Reading mutations in a minibinder against a bacterial DUF302 domain

The target is a bacterial DUF302 domain-containing protein, with this sequence: MHNNYGFGKTVAGSFDDAVAKVTQELGKEGFGVLTEIDVAATLKKKLNRDMPPYKILGACNPPFAAQALDAEPSIGLLMPCNVVVRQDAAGVHVEFLDPVALFQMTGRAEIGPLANEVRARLDRVFAAL

The 93-residue minibinder starts as: SEFRELLRKLRRAKSGDEVGNLGYKFMKMVERGVTERELREFLNAVRENVRKGVYSKEDAINMFKNLMKKLRELKDKGLLKVAEEVFKKLLAQ

The two are predicted to dock like this:
Amino acid sequence: MHNNYGFGKTVAGSFDDAVAKVTQELGKEGFGVLTEIDVAATLKKKLNRDMPPYKILGACNPPFAAQALDAEPSIGLLMPCNVVVRQDAAGVHVEFLDPVALFQMTGRAEIGPLANEVRARLDRVFAAL
Amino acid sequence: SEFRELLRKLRRAKSGDEVGNLGYKFMKMVERGVTERELREFLNAVRENVRKGVYSKEDAINMFKNLMKKLRELKDKGLLKVAEEVFKKLLAQ
């Protein structure tokens, strides 16, 4: 909830509704969900451990990804923009990786405007949840 | 016991996310059955985490509401009354 690398909020409705809603809103902002990791299912399958529902969605805006890769080929270590959907006793949480925080790790000034644009689009997704 | 271990972890929780996850585990225990004492101890430990600033009041309110909804679905009027009593104390603090 409060950390220096992400932002998010608790949303109404079911876990599946939240995954569907954030996916829809990401699409409106040009982000496709290219990867999906069902962490809870994976841990149940691999370790026979129960945990609350937890998914990682890999969101990608192709024009922005292309610009980032042109500037720094290794930036794929920091992509795609991960979105976490997880449930606990208080409800369903939707959390976004902060691209501005990631930009600071690269030390490359030319990525700053790109990170700001990505953040602005994620802020609109956040507002629509 | 499973409850005593959960309660110990809850009292030592260092983050709101930890409290939320322990609460989810407790809700599963409620489906299998808990005593009025266990429910009261759990809910008061959540209230203490709010008082200590470990858990937000907003998240605690949501947790209590979700728990009361589950208790209504299970038709456990006794546990529901306990939850409602402690919820009033949460709102007042």
């Amino acid at each position: 909830m409060h950390n220096n690398y992400g932002f998010g909020k608790t949303v109404a409705g079911s876990f599946d509704d939240a995954v569907a809603k954030v996916t829809q809103e990401l699409g409106k902002e040009g982000f496709g969900v290219l990867t999906e990791i069902d962490v809870a299912a994976t841990l149940k399958k691999k370790l026979n451990r129960d945990m609350p529902p937890y998914k990682i969605l890999g969101a990608c805006n192709p024009p922005f990804a292309a610009q980032a890769l042109d500037a720094e080929p290794s930036i794929g270590l920091l992509m795609p923009c991960n979105v976490v959907v997880r449930q606990d006793a208080a409800g369903v949480h939707v959390e976004f990786l902060d691209p501005v925080a990631l930009f600071q790790m690269t030390g490359r000034a030319e990525i700053g405007p790109l990170a700001n644009e990505v953040r602005a689009r994620l802020d609109r997704v956040f507002a629509a949840l | 016991s499973e409850f005593r271990e959960l309660l110990r972890k809850l009292r030592r929780a260092k983050s709101g996310d930890e409290v939320g996850n322990l609460g989810y585990k407790f809700m599963k225990m409620v489906e299998r059955g808990v005593t009025e004492r266990e429910l009261r101890e759990f809910l008061n430990a959540v209230r203490e985490n709010v008082r200590k600033g470990v858990y937000s009041k907003e998240d605690a309110i949501n947790m209590f509401k979700n728990l009361m909804k589950k208790l209504r679905e299970l038709k456990d009027k006794g546990l529901l009354k306990v939850a409602e009593e402690v919820f009033k104390k949460l709102l007042a603090q």

All structures and binding outcomes described here come from computation, not from measurement.

What happens with Gly20→Asn, in the binder's second helix? The candidate is expected to be a weaker binder, so the starting sequence remains the working design. Gly20 makes a backbone-to-backbone hydrogen bond with Ala89, in a target loop, whereas the asparagine version has no reliably modelled binding position. Glycine lets two backbones come very close, and a side chain probably obstructs that approach.

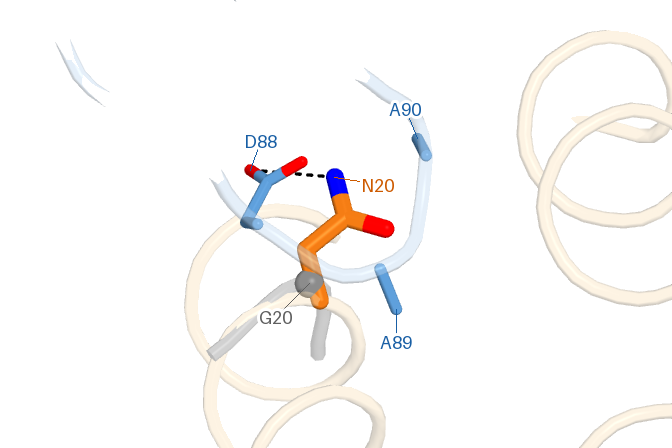
Gly20→Asn beside target Asp88, Ala89 and Ala90, with the old side chain gray, the new one orange and target residues blue. Here and below, any dashes link polar atoms that lie close in one sampled model; the text goes by what most predictions agree on, which may be fewer bonds.

How does Tyr55→Trp/Asn62→Leu fare? It is about an equally good predicted binder, and the working design stays. In a binder loop, Tyr55 only grazes target Ala90, and tryptophan merely grazes Ala89 as well. In the fourth helix, leucine keeps the contact Asn62 has with Ala90 and adds target Thr10. The extra nonpolar surface brings no evident net gain.

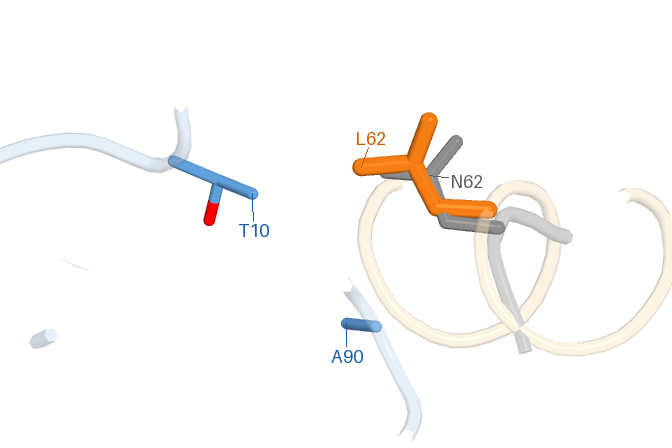
Asn62→Leu with target Thr10 and Ala90.

What about Asp17→Ser/Met27→Phe, both in the second helix? This candidate is expected to be a stronger binder and becomes the working design. Asp17 forms a salt bridge with target Arg86 but also lies near the negatively charged Asp88 of the target. Neutral serine hydrogen-bonds to Arg86 without that repulsion. Phenylalanine rests against target Ala89, as methionine did, while binder Tyr24 loses contact with target Pro53. Charge relief and a more rigid nonpolar side chain are both plausible contributors.

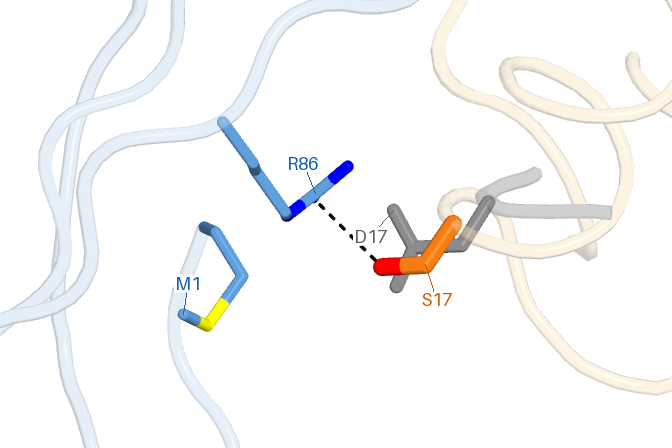
Asp17→Ser with target Met1 and Arg86.

Does Ser17→Thr make a difference? It gives a poorer predicted binder and is set aside. Serine's hydrogen bond to target Arg86 gives way to a glancing contact. Threonine also has a hydroxyl, but its extra methyl branch may fit awkwardly where the helix meets the target's strand.

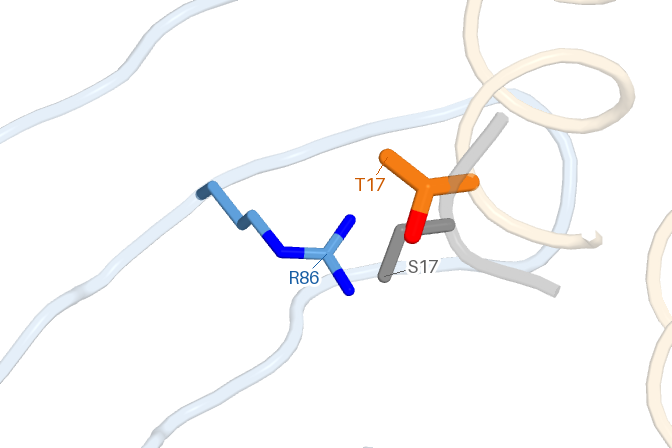
Ser17→Thr with target Arg86.

Where does Ser17→Arg/Asp59→Glu lead? The result is a far poorer predicted binder, which is dropped. Arginine replaces the hydrogen bond with a faint contact and puts a positive charge near target Arg86. In the fourth helix, Glu59 still meets target Ala90, but its longer side chain brings negative charge close to target Asp88. Either mismatch could outweigh the contacts gained by binder Asn21 with target Pro52 and by binder Tyr24 with target Pro53.

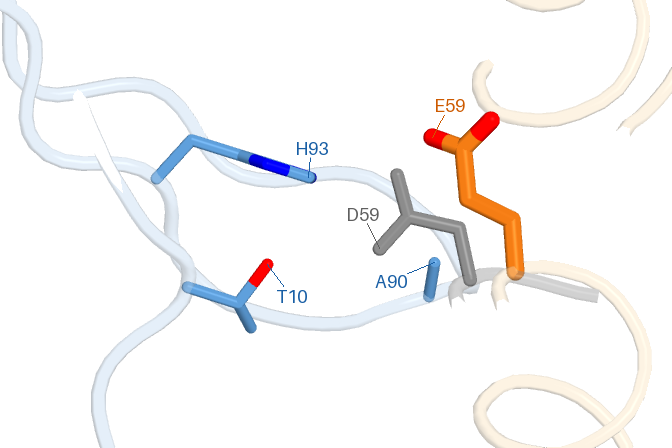
Asp59→Glu with target Thr10, Ala90 and His93.

What comes of Asn21→Met/Lys52→Arg? The candidate is a better predicted binder, and both mutations enter the working design. In the second helix, Asn21 only brushes target Arg86, Gln87 and Asp88, whereas methionine settles against target Pro52, a nonpolar ring that suits its flexible, greasy side chain. Binder Tyr24 loses its contact with Asp88. Binder position 52, in the third helix, has no lasting target contact with either residue, so methionine is the likelier cause, although it is not tested alone.

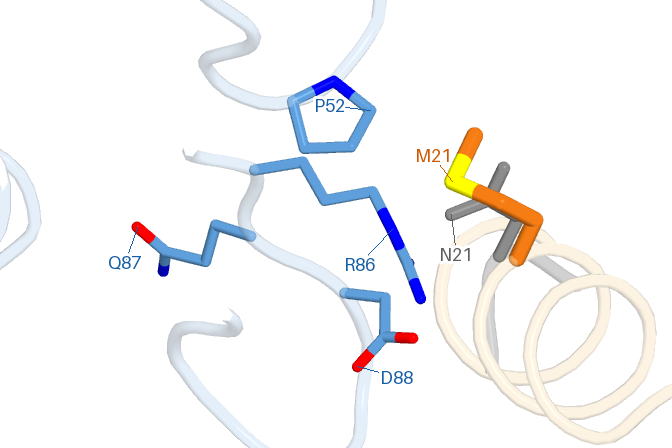
Asn21→Met with target Pro52, Arg86, Gln87 and Asp88.

How does the design respond to Ser17→Asp? It is expected to be a much weaker binder, so serine stays. The salt bridge with target Arg86 returns, along with the nearness to target Asp88, and binder Tyr24 regains contact with Asp88. Repulsion between the acids, or the cost of stripping water from a charge, probably exceeds what the bridge supplies. This single reversal suggests that removing aspartate contributed to the earlier gain.

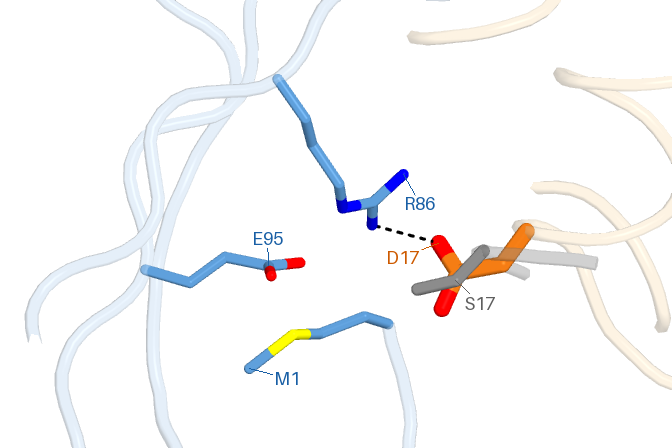
Ser17→Asp with target Met1, Arg86 and Glu95.

What is the effect of Met21→Gly/Asn62→Met? A poorer predicted binder results, and neither mutation is kept. Glycine gives up the contact with target Pro52 and only skims target Asp88, while Met62 lies against target Ala90 as asparagine did. Binder Tyr24 picks up Asp88, and binder Asn66 gains a hydrogen bond to the Ala90 backbone. Losing the cover over Pro52 may matter more, and glycine also tends to destabilize helices.

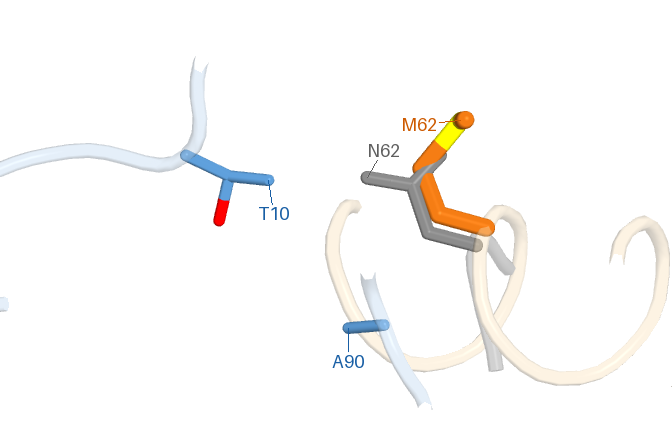
Asn62→Met with target Thr10 and Ala90.

And Ser17→Asp/Gly20→Glu? This candidate is expected to be a far weaker binder and goes no further. The model cannot place it reliably, leaving no counterpart to the hydrogen bonds from Ser17 to target Arg86 and from Gly20 to target Ala89. Aspartate is already costly alone, and glutamate plausibly adds both crowding and another negative charge near target Asp88.

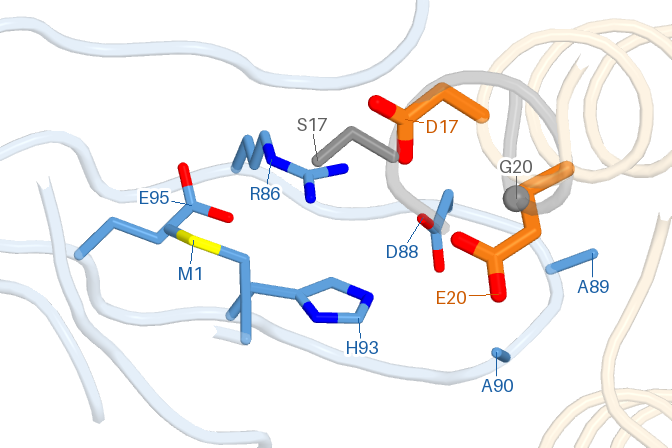
Ser17→Asp/Gly20→Glu with target residues including Arg86, Asp88, Ala89 and Ala90.

How does Tyr24→Ile/Asp59→Thr compare? It is a poorer predicted binder than the working design, which stands. From the second helix, Tyr24 covers target Met51 and Pro52; the smaller isoleucine keeps Pro52 but trades Met51 for Asp88 and Ala89. Asp59 in the working design hydrogen-bonds to target Thr10 and rests on Ala90, whereas threonine makes only light contact with those two and His93. Binder Met63 gains Ala90, but the lost ring or the lost hydrogen bond may count for more.

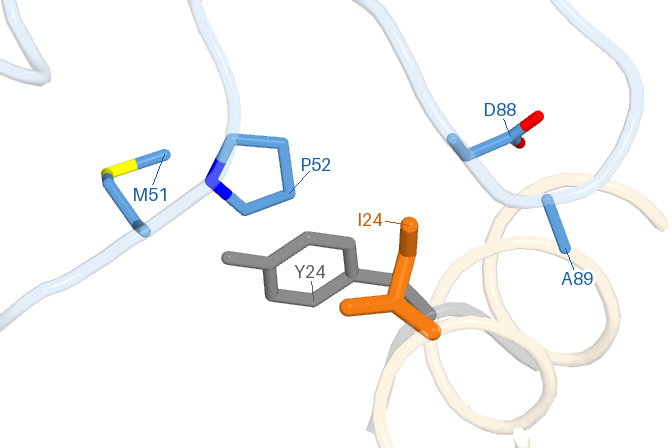
Tyr24→Ile with target Met51, Pro52, Asp88 and Ala89.

What follows from Phe27→Tyr/Asn66→His? The candidate is expected to be a weaker binder and is not adopted. Phe27 sits against target Ala89, but tyrosine holds no consistent target contact, perhaps because its hydroxyl suits this nonpolar spot poorly. In the fourth helix, histidine preserves the hydrogen bond from position 66 to the Ala89 backbone and adds contact with target Ala90. The contacts point toward position 27, without clearing histidine.

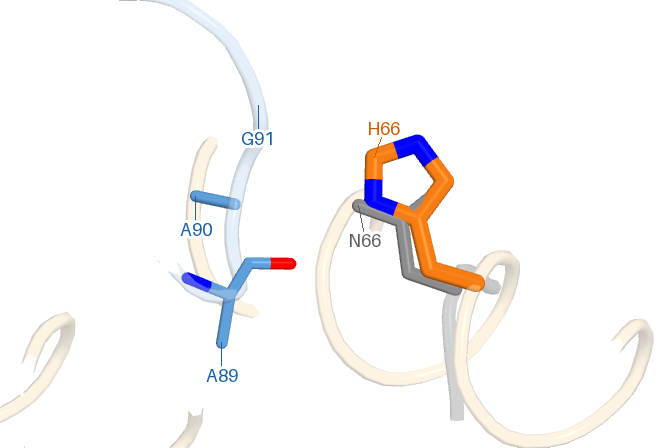
Asn66→His with target Ala89, Ala90 and Gly91.

What does Tyr24→Trp do? It makes a better predicted binder, and tryptophan joins the working design. The larger ring system keeps tyrosine's contacts with target Met51 and Pro52 and extends to Asp50. As the only mutation, it earns the credit, probably because a broad, flat surface covers more of this target loop.

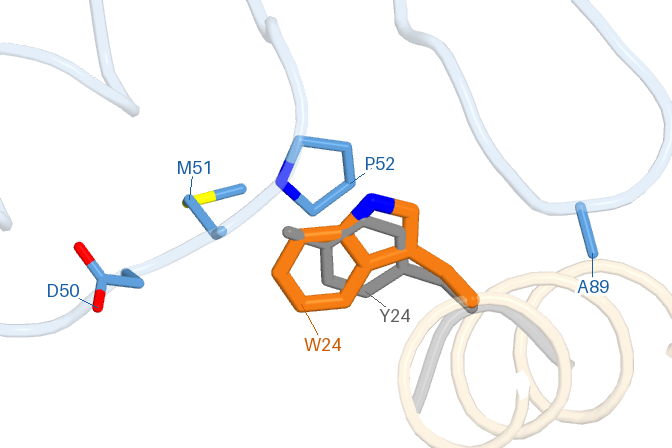
Tyr24→Trp with target Asp50, Met51, Pro52 and Ala89.

How does Gly20→Phe turn out? It yields a much poorer predicted binder, and glycine stays. Where Gly20 hydrogen-bonds to the backbone of target Ala89, the phenylalanine version has no dependable docked arrangement. With both a polar and a nonpolar replacement faring badly, lack of room is the simplest explanation.

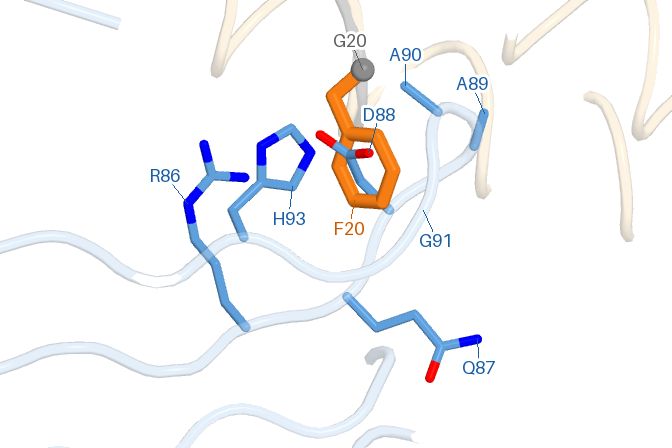
Gly20→Phe laid onto the earlier design's pose, with target residues including Arg86, Asp88, Ala89 and Ala90.

What about Ser17→His/Asp59→Ser? The candidate is expected to be a much weaker binder and is discarded. Histidine only brushes target Arg86, while Ser59 loses the bond to target Thr10 and scarcely reaches Ala90. Binder Trp24 also loses target Asp50, though Asn66 gains a hydrogen bond to the Ala90 backbone. One new side chain may be too bulky and the other too short, but their effects cannot be separated.

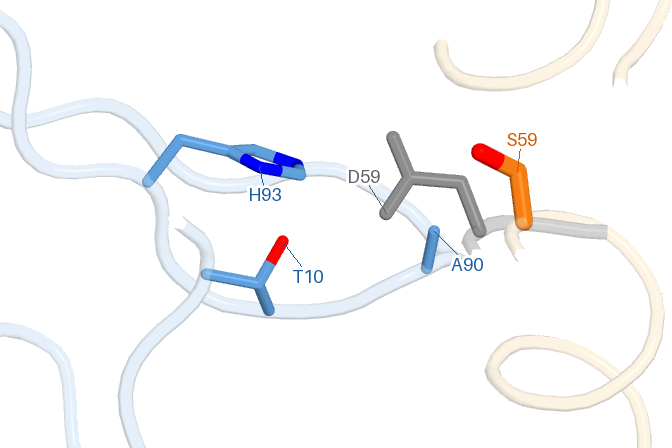
Asp59→Ser with target Thr10, Ala90 and His93.

Where does Asp59→Tyr/Met63→Glu leave the design? It becomes a far poorer predicted binder, so the pair is rejected. In the working design, Asp59 engages target Thr10 and Ala90, and Met63, one helical turn along, lies against Ala89. No trustworthy complex emerges for the candidate. A charge against Ala89's methyl group could be costly, as could tyrosine's bulk.

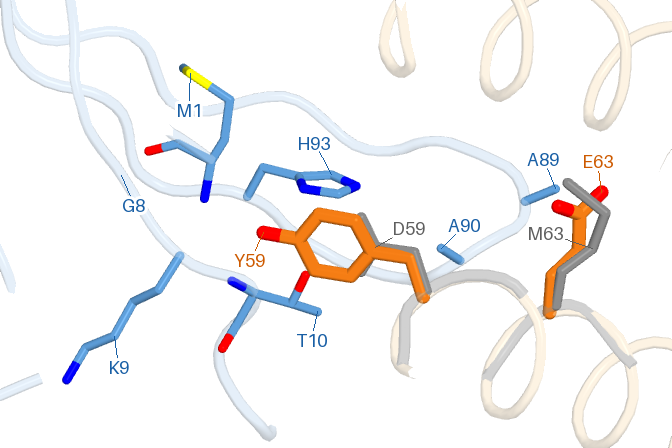
Asp59→Tyr/Met63→Glu laid onto the earlier design's pose, with target residues including Thr10, Ala89, Ala90 and His93.

What happens with Gly20→Ala/Trp24→Phe? This is expected to be a far weaker binder, and the working design is unchanged. Its placement on the target is uncertain, so neither the backbone bond to target Ala89 nor the cover over target Asp50, Met51 and Pro52 can be confirmed. Even a methyl group may crowd position 20, though the smaller ring at 24 could share the blame.

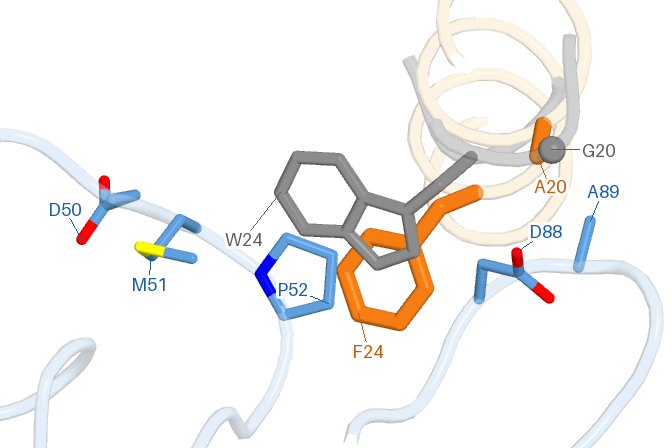
Gly20→Ala/Trp24→Phe with target Asp50, Met51, Pro52, Asp88 and Ala89.

Does Ser17→Ala/Tyr55→Phe change the picture? The candidate is expected to be about as strong a binder, and the working design is retained. Alanine cannot make serine's hydrogen bond and only skims target Arg86 and Asp88. Phe55 grazes target Ala90 just as tyrosine does. Unless phenylalanine hides a loss, being small and uncharged appears to matter more at position 17 than the hydrogen bond itself.

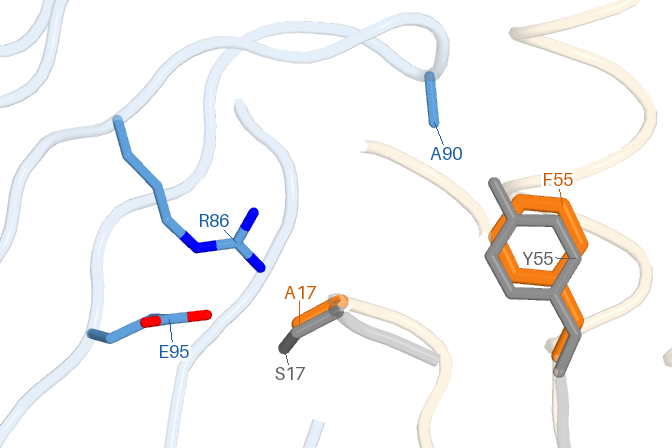
Ser17→Ala/Tyr55→Phe with target Arg86, Ala90 and Glu95.

How does Phe27→Trp/Asn62→His perform? It is a much poorer predicted binder and is left behind. Position 27 still meets target Ala89 and position 62 still meets Ala90, so the contacts do not explain the drop. The larger side chains may strain the fit around this loop.

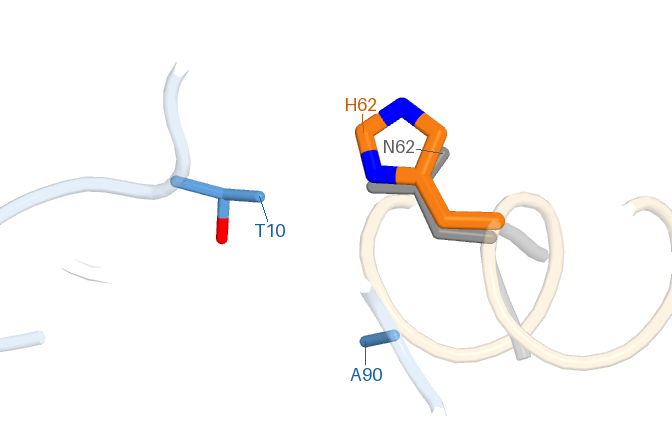
Asn62→His with target Thr10 and Ala90.

What comes of Phe27→Trp/Asp59→Tyr? The candidate is expected to be a weaker binder and is not kept. Trp27 stays against target Ala89. Tyrosine gives up aspartate's bond to target Thr10 and its Ala90 contact, instead hydrogen-bonding to the backbone of target Met1 and Gly8 and leaning on Met1, Thr10 and His93. Binder Asn62 gains a hydrogen bond to Thr10 and Asn66 one to the Ala90 backbone, while Trp24 loses target Asp50. More contacts need not mean a better fit. Since Tyr59 allows a modelled complex here, Glu63 looks the likelier reason for its earlier absence.

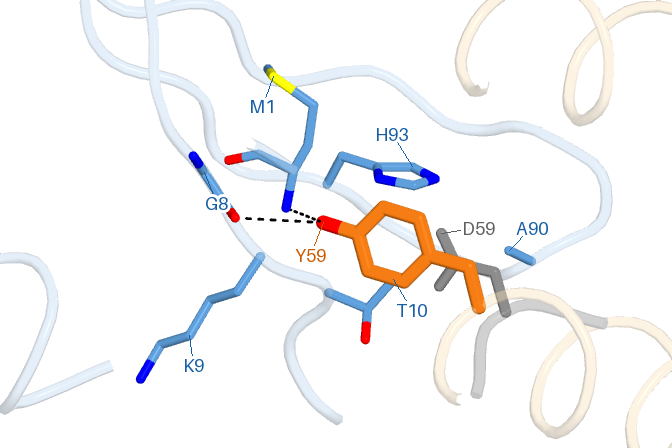
Asp59→Tyr with target residues including Met1, Gly8, Thr10, Ala90 and His93.

The best design overall carries Asp17→Ser/Asn21→Met/Tyr24→Trp/Met27→Phe/Lys52→Arg. It is expected to be a far stronger binder than the start, and its interface is modelled with confidence.

Its sequence is: SEFRELLRKLRRAKSGSEVGMLGWKFFKMVERGVTERELREFLNAVRENVRRGVYSKEDAINMFKNLMKKLRELKDKGLLKVAEEVFKKLLAQ

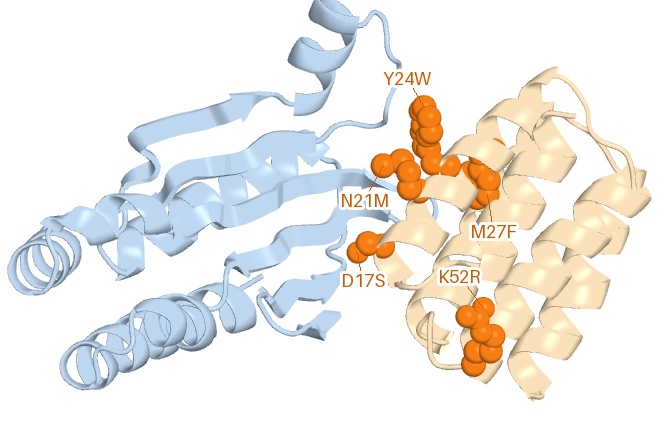
The whole final complex, with the target pale blue, the binder pale orange and side chains that differ from the start as orange spheres.

The predictions favor a binder whose second and fourth helices close around the target's Ala89–Ala90 loop. Binder position 20 wants glycine, for the backbone hydrogen bond to Ala89. Nonpolar Phe27 and Met63 lie against that same alanine, Asn66 bonds to its backbone, and Asn62 meets Ala90. Aspartate at 59 both touches Ala90 and bonds to target Thr10. Over the target's Asp50–Pro52 loop, the favored residues are a broad tryptophan at 24 and a nonpolar methionine at 21. Opposite target Arg86, position 17 does best small and neutral, as serine or perhaps alanine.

The predictions argue against any side chain at 20, and against charge, branching or bulk at 17. Less firmly, because these mutations come only in pairs, they disfavor tyrosine or tryptophan at 27, replacing Asp59, and an acid at 63. Binder position 55 seems tolerant of different aromatic rings, while binder Lys25 remains near target Arg49, a pairing of like charges that is untested.